Interviewer: The target is very short patch repair endonuclease from Cellvibrionales.

Target sequence: MTDIVDKSTRSQMMSRIRGRDTKIEVRVRKALWHKGFRYRIPSQRNYLGLPGIPDLVFPKHRAVILLNGCFFHGHDCHLFRLPGQNRETWSKKIRDNRERDVRFGRIRRQKGWKTLTIWECALRGKSKLPFDYVIRVTTDWLLLDTMDASIEGAQK

Starting minibinder: MYLLKIFVKDGVLAFPVTSEKKKDKKVEKVKAFAKKKGLAKEDVEAKVDPKDLLEIMKEIEKILK

This is the structural model for those sequences.
């Protein structure tokens, strides 16, 4: 046991982080639902044979939407910075996440599912896109057949 | 495997396509389609009026199939 932060304090810190991400995620979900797109939010692994626990699943469109944090998934953007301390530990964890992301994406495609990744940098911060653009791209993508896509934050 | 990357550059919506292969004939066809439509000049990015977005994405998908 090397964790010196008590359980209550750690739970509060994680609740604040989840609350921020939850607000963005809820905003996306509400906009898609309002436009008539119906999804499921899996709570356990292997929902409909899908690897991991995707954020949003659209059975009608055979589509998955991932809302990825740029740091934990190693996205090449201004939100991704390795810490000065514990760099090897973080690098390994991020590398493992990226390898899992690739593996899960391959499995989804083999099973006939398409994936859209919406990166954190597209939804918040200095690089965020107009929200209506993100939703418009997403709903148009849902109407495509099989193409994988990603939505990324603004670039110079 | 093909990935449509969607972002905004210089105030214009861009969606280049990437591939696992270094030289991919279908990616080059997408670039040619974008250039023919006046959506890109010297780079991969396609500039799209939001009203045309779905039609452009469908054409790109056709090329990649």
């Amino acid at each position: 046991m090397t964790d010196i932060v008590d359980k209550s304090t750690r739970s509060q810190m994680m609740s604040r982080i989840r609350g921020r991400d939850t607000k963005i995620e809820v905003r996306v979900r509400k906009a898609l639902w309002h436009k008539g797109f119906r999804y499921r939010i899996p709570s356990q692994r292997n929902y409909l044979g899908l690897p991991g626990i995707p954020d949003l699943v659209f059975p009608k469109h055979r589509a998955v939407i991932l809302l990825n944090g740029c740091f934990f998934h190693g996205h090449d953007c201004h939100l991704f910075r390795l810490p000065g301390q514990n760099r090897e530990t973080w690098s390994k964890k991020i590398r493992d996440n990226r390898e899992r992301d690739v593996r899960f994406g391959r499995i989804r495609r083999q099973k006939g599912w398409k994936t859209l990744t919406i990166w954190e940098c597209a939804l918040r911060g200095k690089s965020k896109l107009p929200f209506d653009y993100v939703i418009r791209v997403t709903t148009d993508w849902l109407l495509l057949d099989t193409m994988d896509a990603s939505i990324e934050g603004a670039q110079k | 495997m093909y990935l449509l990357k969607i972002f905004v550059k210089d105030g214009v919506l861009a969606f280049p396509v990437t591939s696992e292969k270094k030289k991919d004939k279908k990616v080059e066809k997408v670039k040619a389609f974008a250039k023919k439509k006046g959506l890109a000049k010297e780079d991969v990015e396609a500039k799209v009026d939001p009203k045309d977005l779905l039609e452009i994405m469908k054409e790109i998908e056709k090329i990649l199939k």

Designer: All structures and changes in binding here are predictions, not measurements.

Interviewer: The first binder mutant has V to P at position 12, K to I at 31 and A to F at 34. What happens?

Designer: Predicted binding is greatly reduced, and no reliable bound arrangement emerges. None of these positions, in the binder's second strand and first helix, touches the target steadily beforehand. The fold may be disturbed, but no single mutation can be blamed.

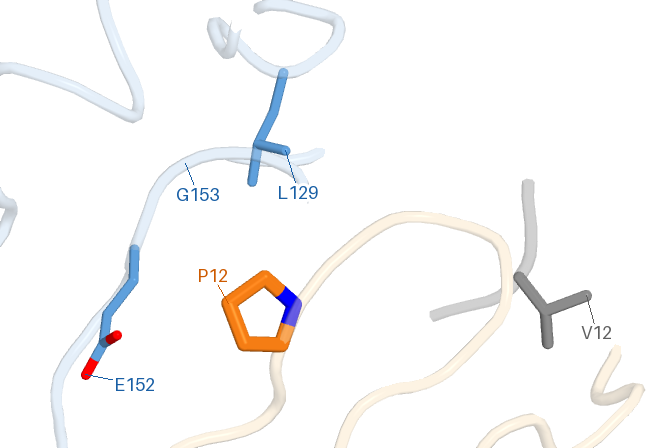
V to P at position 12, overlaid on the earlier pose, with the old side chain gray, the new orange, and target L129, E152 and G153 blue. The close-ups each come from a single predicted structure, whose polar contacts are dashed; the text goes by what most predictions agree on, which may be fewer bonds.

Interviewer: And K to I at position 31 alone?

Designer: A large predicted loss, again with no dependable placement on the target, so this mutation suffices to do the damage. Binder K31 has no lasting target contact to lose. Perhaps isoleucine, hydrophobic and branched near the backbone, suits this helical site poorly.

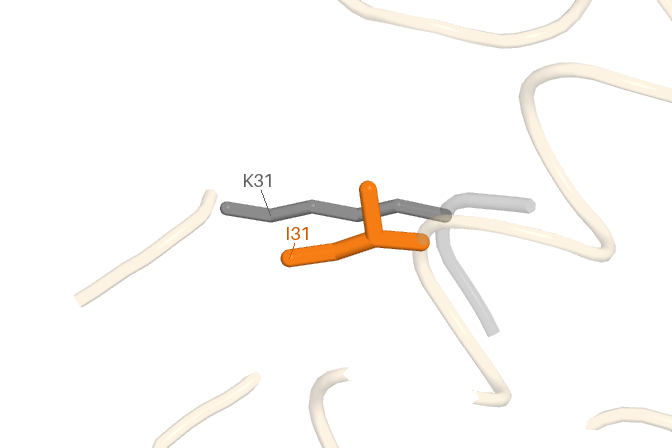
K to I at position 31, overlaid on the earlier pose.

Interviewer: What about K to E at position 29, F to W at 33 and V to G at 44?

Designer: Predicted binding is improved, and this mutant becomes the incumbent, the design later mutations build on. These first-helix and loop positions make no steady target contact before or after. Some packing even disappears, including binder I6 against target I151, so contacts don't explain the gain.

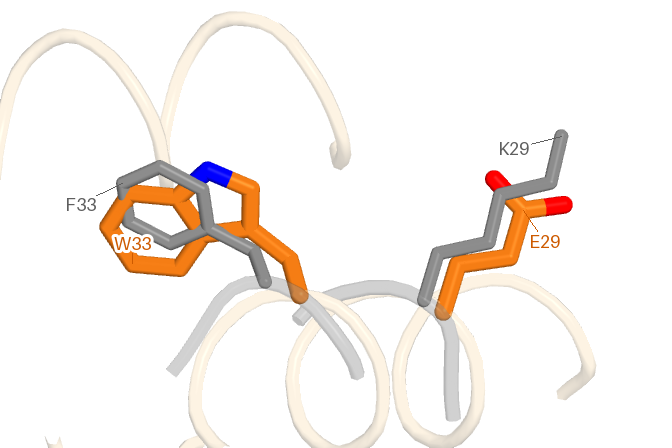
K to E at position 29 and F to W at position 33.

Interviewer: Next, P to K at position 16?

Designer: Predicted affinity increases greatly, and the mutation is kept. Neither residue engages the target steadily, but binder V8 and P50 now meet target Y133, and binder L13 reaches target V137, although salt bridges to target E152 and R106 go. Proline lacks a backbone amide hydrogen, so replacing it may regularize the second strand and help the binder settle.

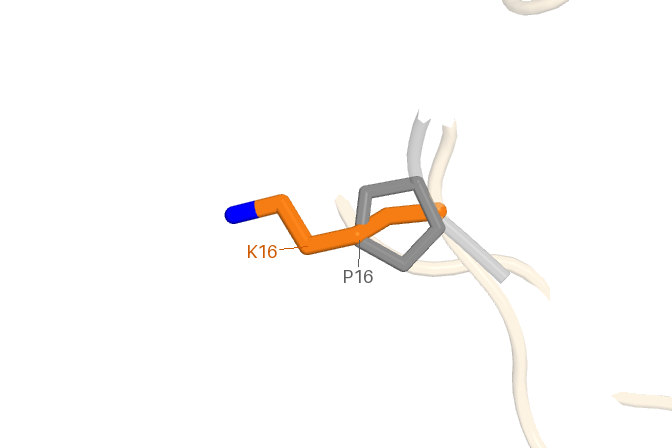
P to K at position 16.

Interviewer: On that background, what does V to P at position 12 do?

Designer: It is predicted to be neutral, so the incumbent stays. Position 12 still has no steady partner, while binder E20 regains its salt bridge with target R106. Proline's cost in this strand apparently depends on where it sits.

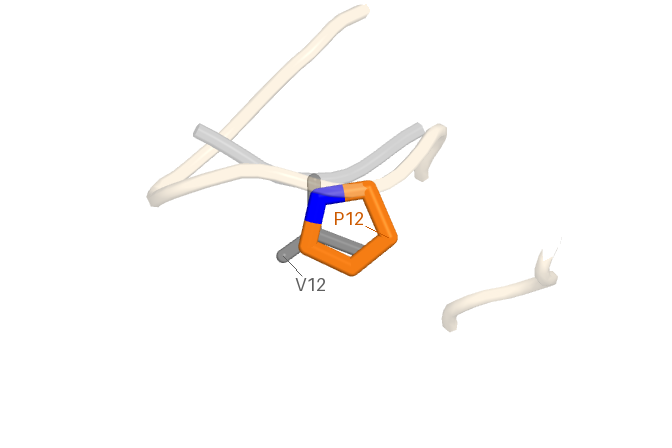
V to P at position 12.

Interviewer: How about L to M at position 13, E to M at 45 and E to S at 61?

Designer: The calculation strongly disfavors them. Binder E61, in the second helix, hydrogen-bonds to the backbone of target D145, T146 and M147, whereas the shorter serine reaches only T146. Binder M13 keeps target Y133 but loses V137, and binder M45 gives up a faint touch on target Q155. Losing glutamate's hold on the loop is a plausible cause, though it isn't isolated.

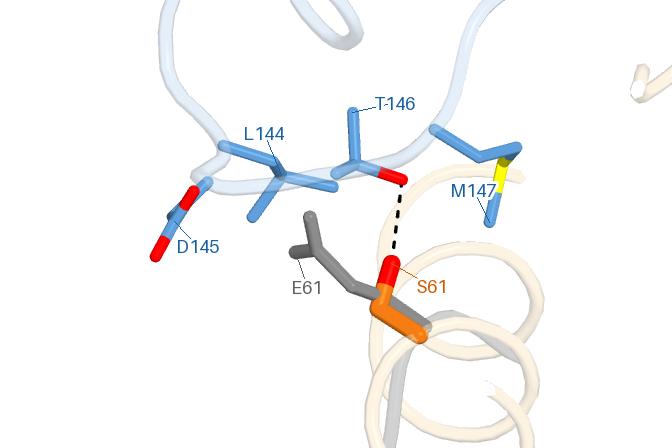
E to S at position 61, beside target L144, D145, T146 and M147.

Interviewer: And L to I at position 13 with I to L at 60?

Designer: Predicted affinity decreases sharply. Binder I13 trades target V137 for L129, and binder L60 only grazes target M147, where isoleucine sits snugly. The binder's second helix also loses contacts with target R136. These residues are isomers, so shape seems to matter at one or both sites.

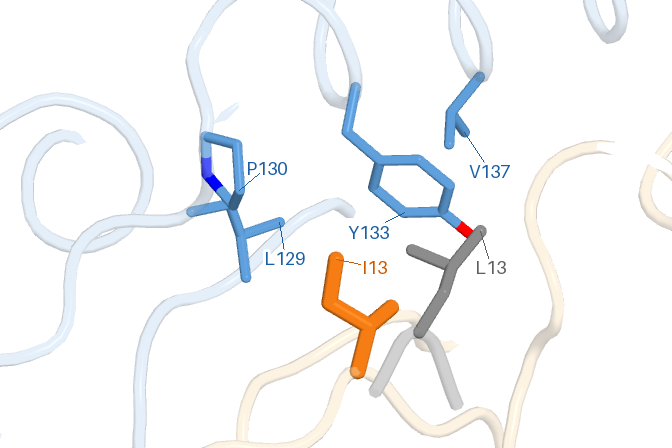
L to I at position 13, with target L129, P130, Y133 and V137.

Interviewer: What does I to V at position 6 give?

Designer: Predicted binding is essentially unchanged, and isoleucine stays. In the binder's first strand, valine still rests against target V137 and keeps the backbone hydrogen bonds to S150 and E152. The extra carbon appears dispensable.

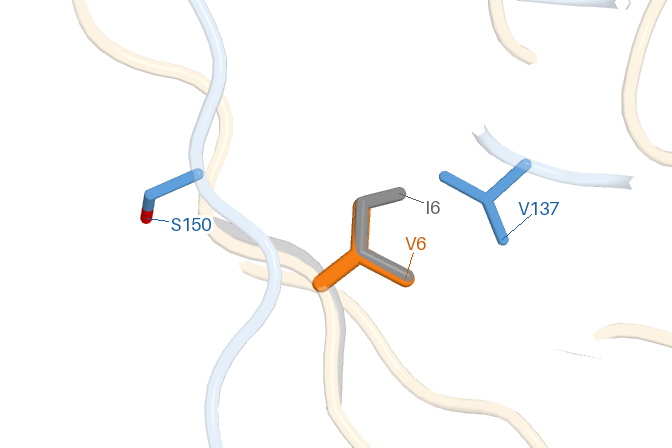
I to V at position 6, near target V137 and S150.

Interviewer: Now L to M at position 3, L to A at 4 and P to N at 50?

Designer: That brings a large predicted loss. Strand pairing survives, but binder M3 loses packing against target D148, and the small binder A4 loses target A149. Binder P50 lies against target Y133 and hydrogen-bonds through its backbone to R136, while asparagine merely brushes them. Thinner packing at either the strand or the helix could be responsible.

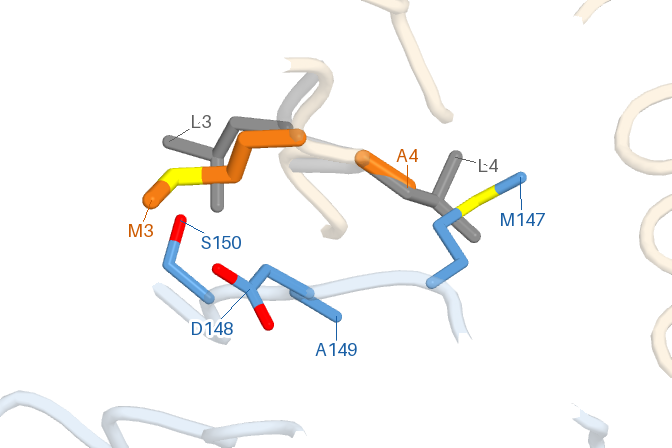
L to A at position 4 and L to M at position 3, with target M147 through S150.

Interviewer: What about K to P at position 16, W to Y at 33 and G to F at 44?

Designer: Predicted binding is severely reduced, with no trustworthy pose left to inspect. None of these sites contacts the target steadily in the incumbent. Restoring proline undoes an earlier predicted gain, which makes it a suspect, though the other mutations may contribute.

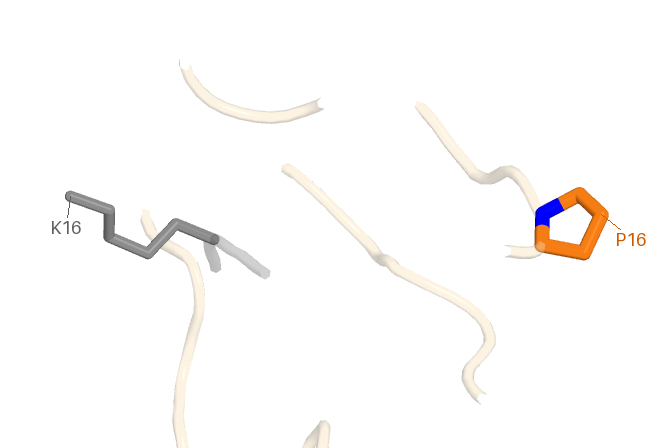
K to P at position 16, overlaid on the earlier pose.

Interviewer: Take L to K at position 53, M to K at 57 and E to T at 61.

Designer: Together they are predicted to be highly deleterious. The binder's new lysines form salt bridges with target D140 and D145, but give up packing across R136, V137, D140 and L144. Binder T61 also loses glutamate's hydrogen bonds to the target loop. Charge pairing seems unable to repay those combined losses.

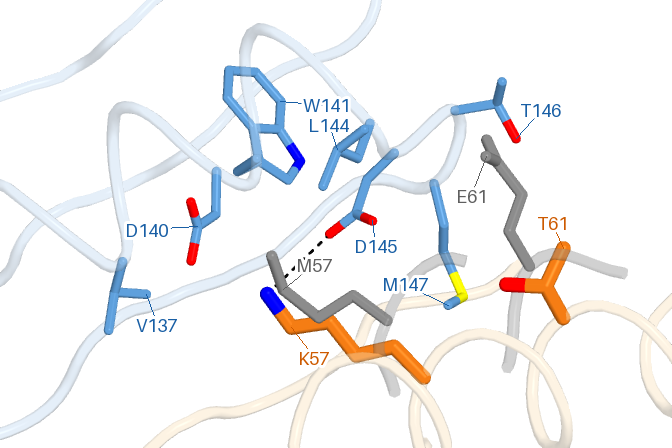
E to T at position 61 and M to K at position 57, with target residues including D140, L144, D145 and M147.

Interviewer: And L to K at position 13 with K to L at 41?

Designer: A predicted gain, giving a new incumbent. Binder K13 loses target V137 but stays against Y133, where its long carbon chain may stand in for leucine. Binder L41, in a loop, has no steady contact. Elsewhere, binder I6 takes over from V8 on target Y133, and binder D10 pairs its backbone with target Q155. Neither mutation can be credited alone.

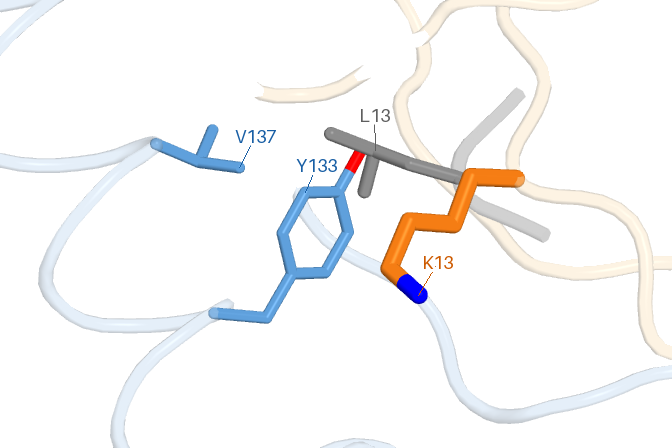
L to K at position 13, beside target Y133 and V137.

Interviewer: What happens with L to I at position 3?

Designer: Predicted affinity holds about level, so leucine remains. Isoleucine keeps target A149 and lets go of D148, suggesting that this packing against D148 matters little.

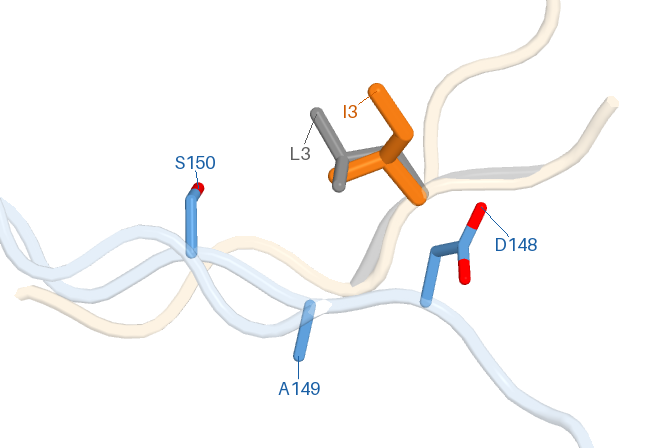
L to I at position 3, with target D148, A149 and S150.

Interviewer: Then M to L at position 1, L to W at 4 and I to L at 60?

Designer: Predicted binding is greatly reduced. Binder W4 keeps leucine's partners, and L1 loses only a glancing contact with target R109. However, binder L60 leaves target M147, and binder E61 loses its hydrogen bond to that residue's backbone. Tryptophan may crowd this corner, or leucine may fit poorly at 60, as both mutants carrying it suggest.

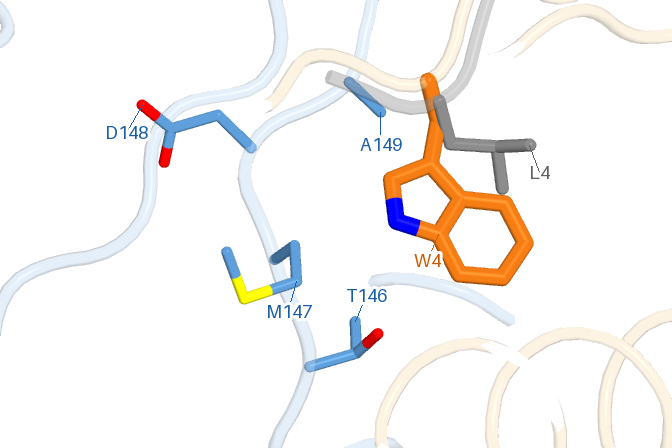
L to W at position 4, near target T146, M147, D148 and A149.

Interviewer: How do L to K at position 3, I to F at 6 and L to K at 54 fare?

Designer: Predicted affinity decreases, though less steeply. Binder K3 hardly reaches the target, and binder F6 keeps target V137 but loses Y133 and I151. Binder K54 shifts from target L143 to L144. A flat ring may fit worse at 6 than a branched chain, but the effects can't be separated.

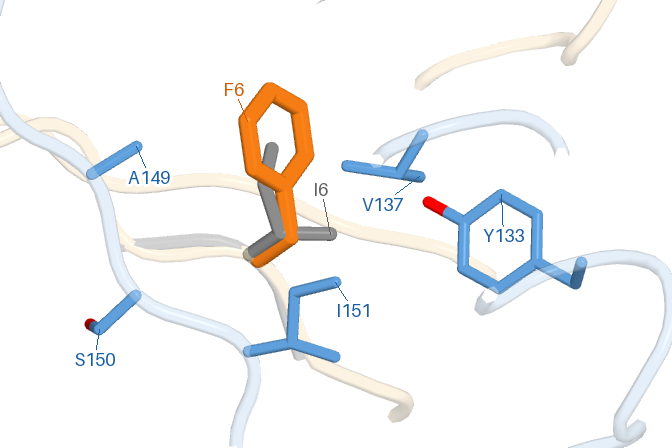
I to F at position 6, with target residues including Y133, V137 and I151.

Interviewer: And L to T at position 3?

Designer: It is neutral in the calculation and isn't carried forward. Like isoleucine, threonine retains target A149 without D148, so this site seems to accept a smaller, more polar residue.

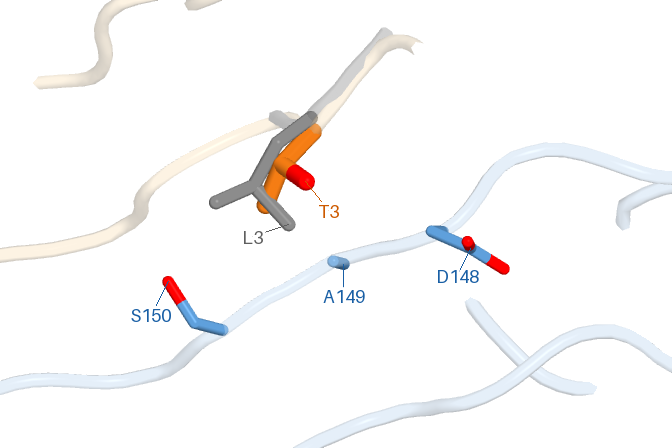
L to T at position 3, beside target D148, A149 and S150.

Interviewer: What of K to F at position 9, K to V at 13 and K to R at 58?

Designer: They are strongly disfavored by the calculation. Local contacts hardly explain it: binder F9 gains packing against target Q155 and K156, binder V13 keeps target Y133, and binder R58 stays peripheral. The cost may be indirect, since binder I6 and L53 lose packing and binder E61 comes near the like charge of target D145.

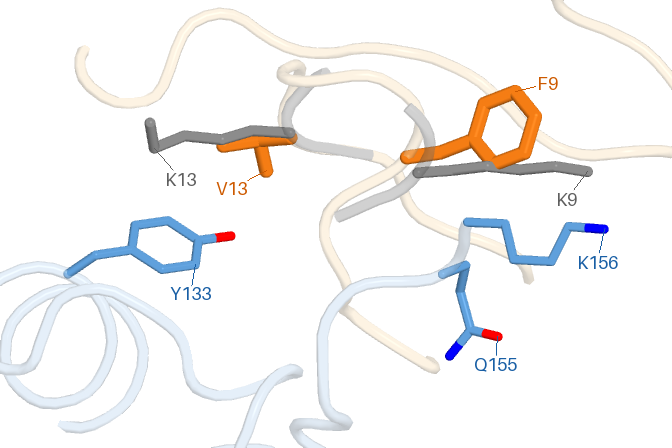
K to F at position 9 and K to V at position 13, with target Y133, Q155 and K156.

Interviewer: Next is I to V at position 6, E to I at 20 and K to E at 51.

Designer: Predicted binding is about unchanged, and the incumbent stands. Binder V6 loses target I151 but preserves Y133, V137 and the strand pairing. Binder positions 20 and 51 only skim target R106 and R136 to begin with, which may be why altering their charges has little net effect.

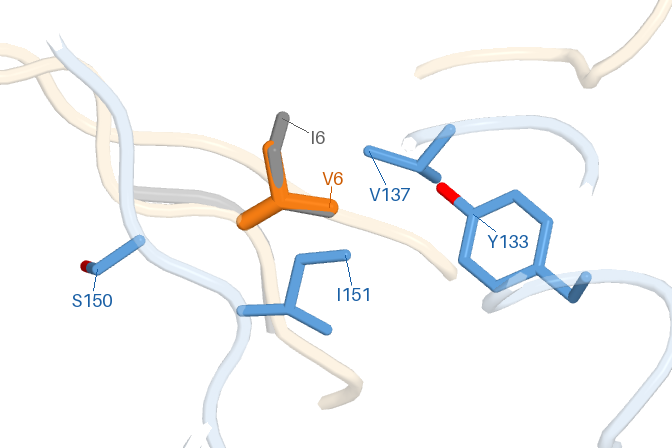
I to V at position 6, with target Y133, V137, S150 and I151.

Interviewer: And D to S at position 10 with K to R at 13?

Designer: The pair is predicted to be neutral and isn't kept. Binder S10 retains the backbone bond to target Q155, which needs no particular side chain, and hydrogen-bonds to the backbone of target K156 instead of packing there. Binder R13, long and positive like lysine, still lies against target Y133.

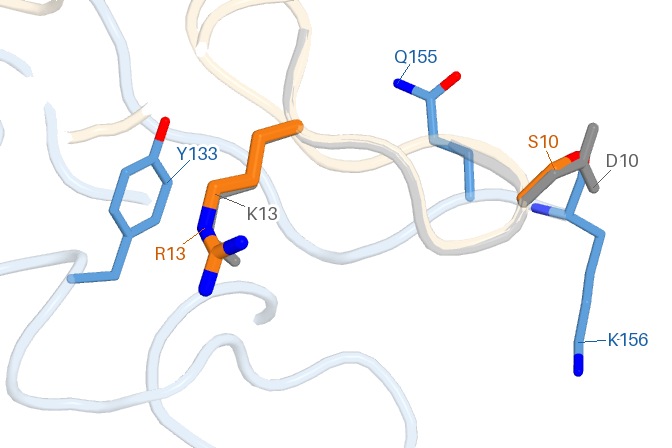
D to S at position 10 and K to R at position 13, near target Y133, Q155 and K156.

Interviewer: Which design comes out best overall?

Designer: The incumbent, carrying K13, K16, E29, W33, L41 and G44. Its predicted binding is greatly improved over the start, and its interface is modelled with confidence.

Final sequence: MYLLKIFVKDGVKAFKVTSEKKKDKKVEEVKAWAKKKGLALEDGEAKVDPKDLLEIMKEIEKILK

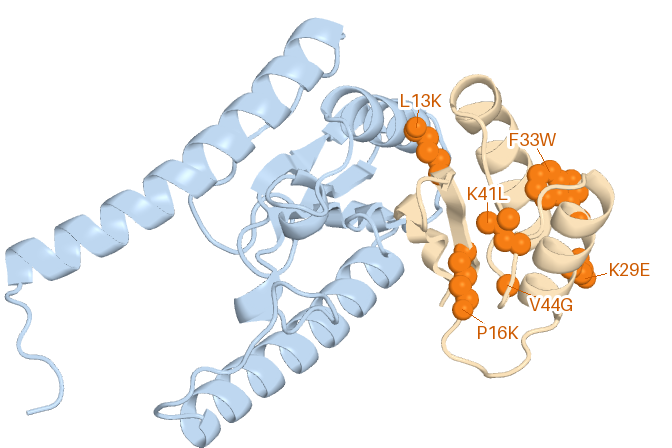
The final complex, with the target pale blue, the binder pale orange and side chains that differ from the start as orange spheres.

Interviewer: So what does this target want from a binder?

Designer: The predictions favor a strand whose backbone pairs with target D148, S150, E152 and Q155. Along it, they favor aliphatic side chains: leucine at binder position 4, isoleucine or valine at 6, and valine at 8. Binder position 3 accepts leucine, isoleucine or threonine, while lysine or arginine at 13 can lie against target Y133.

They also favor a helix laying binder P50, L53, L54 and M57 along the target surface from Y133 to L144. Binder I60 covers target M147, binder E61 bonds to the target backbone from D145 to M147, and binder K65 pairs with target D145.

Mutants that put lysines on that hydrophobic face, shorten binder E61 or place leucine at 60 are disfavored, though always alongside other mutations. Away from the interface, the predictions argue against proline at binder position 16 and isoleucine at 31, probably because the fold has to hold the strand and helix in place together.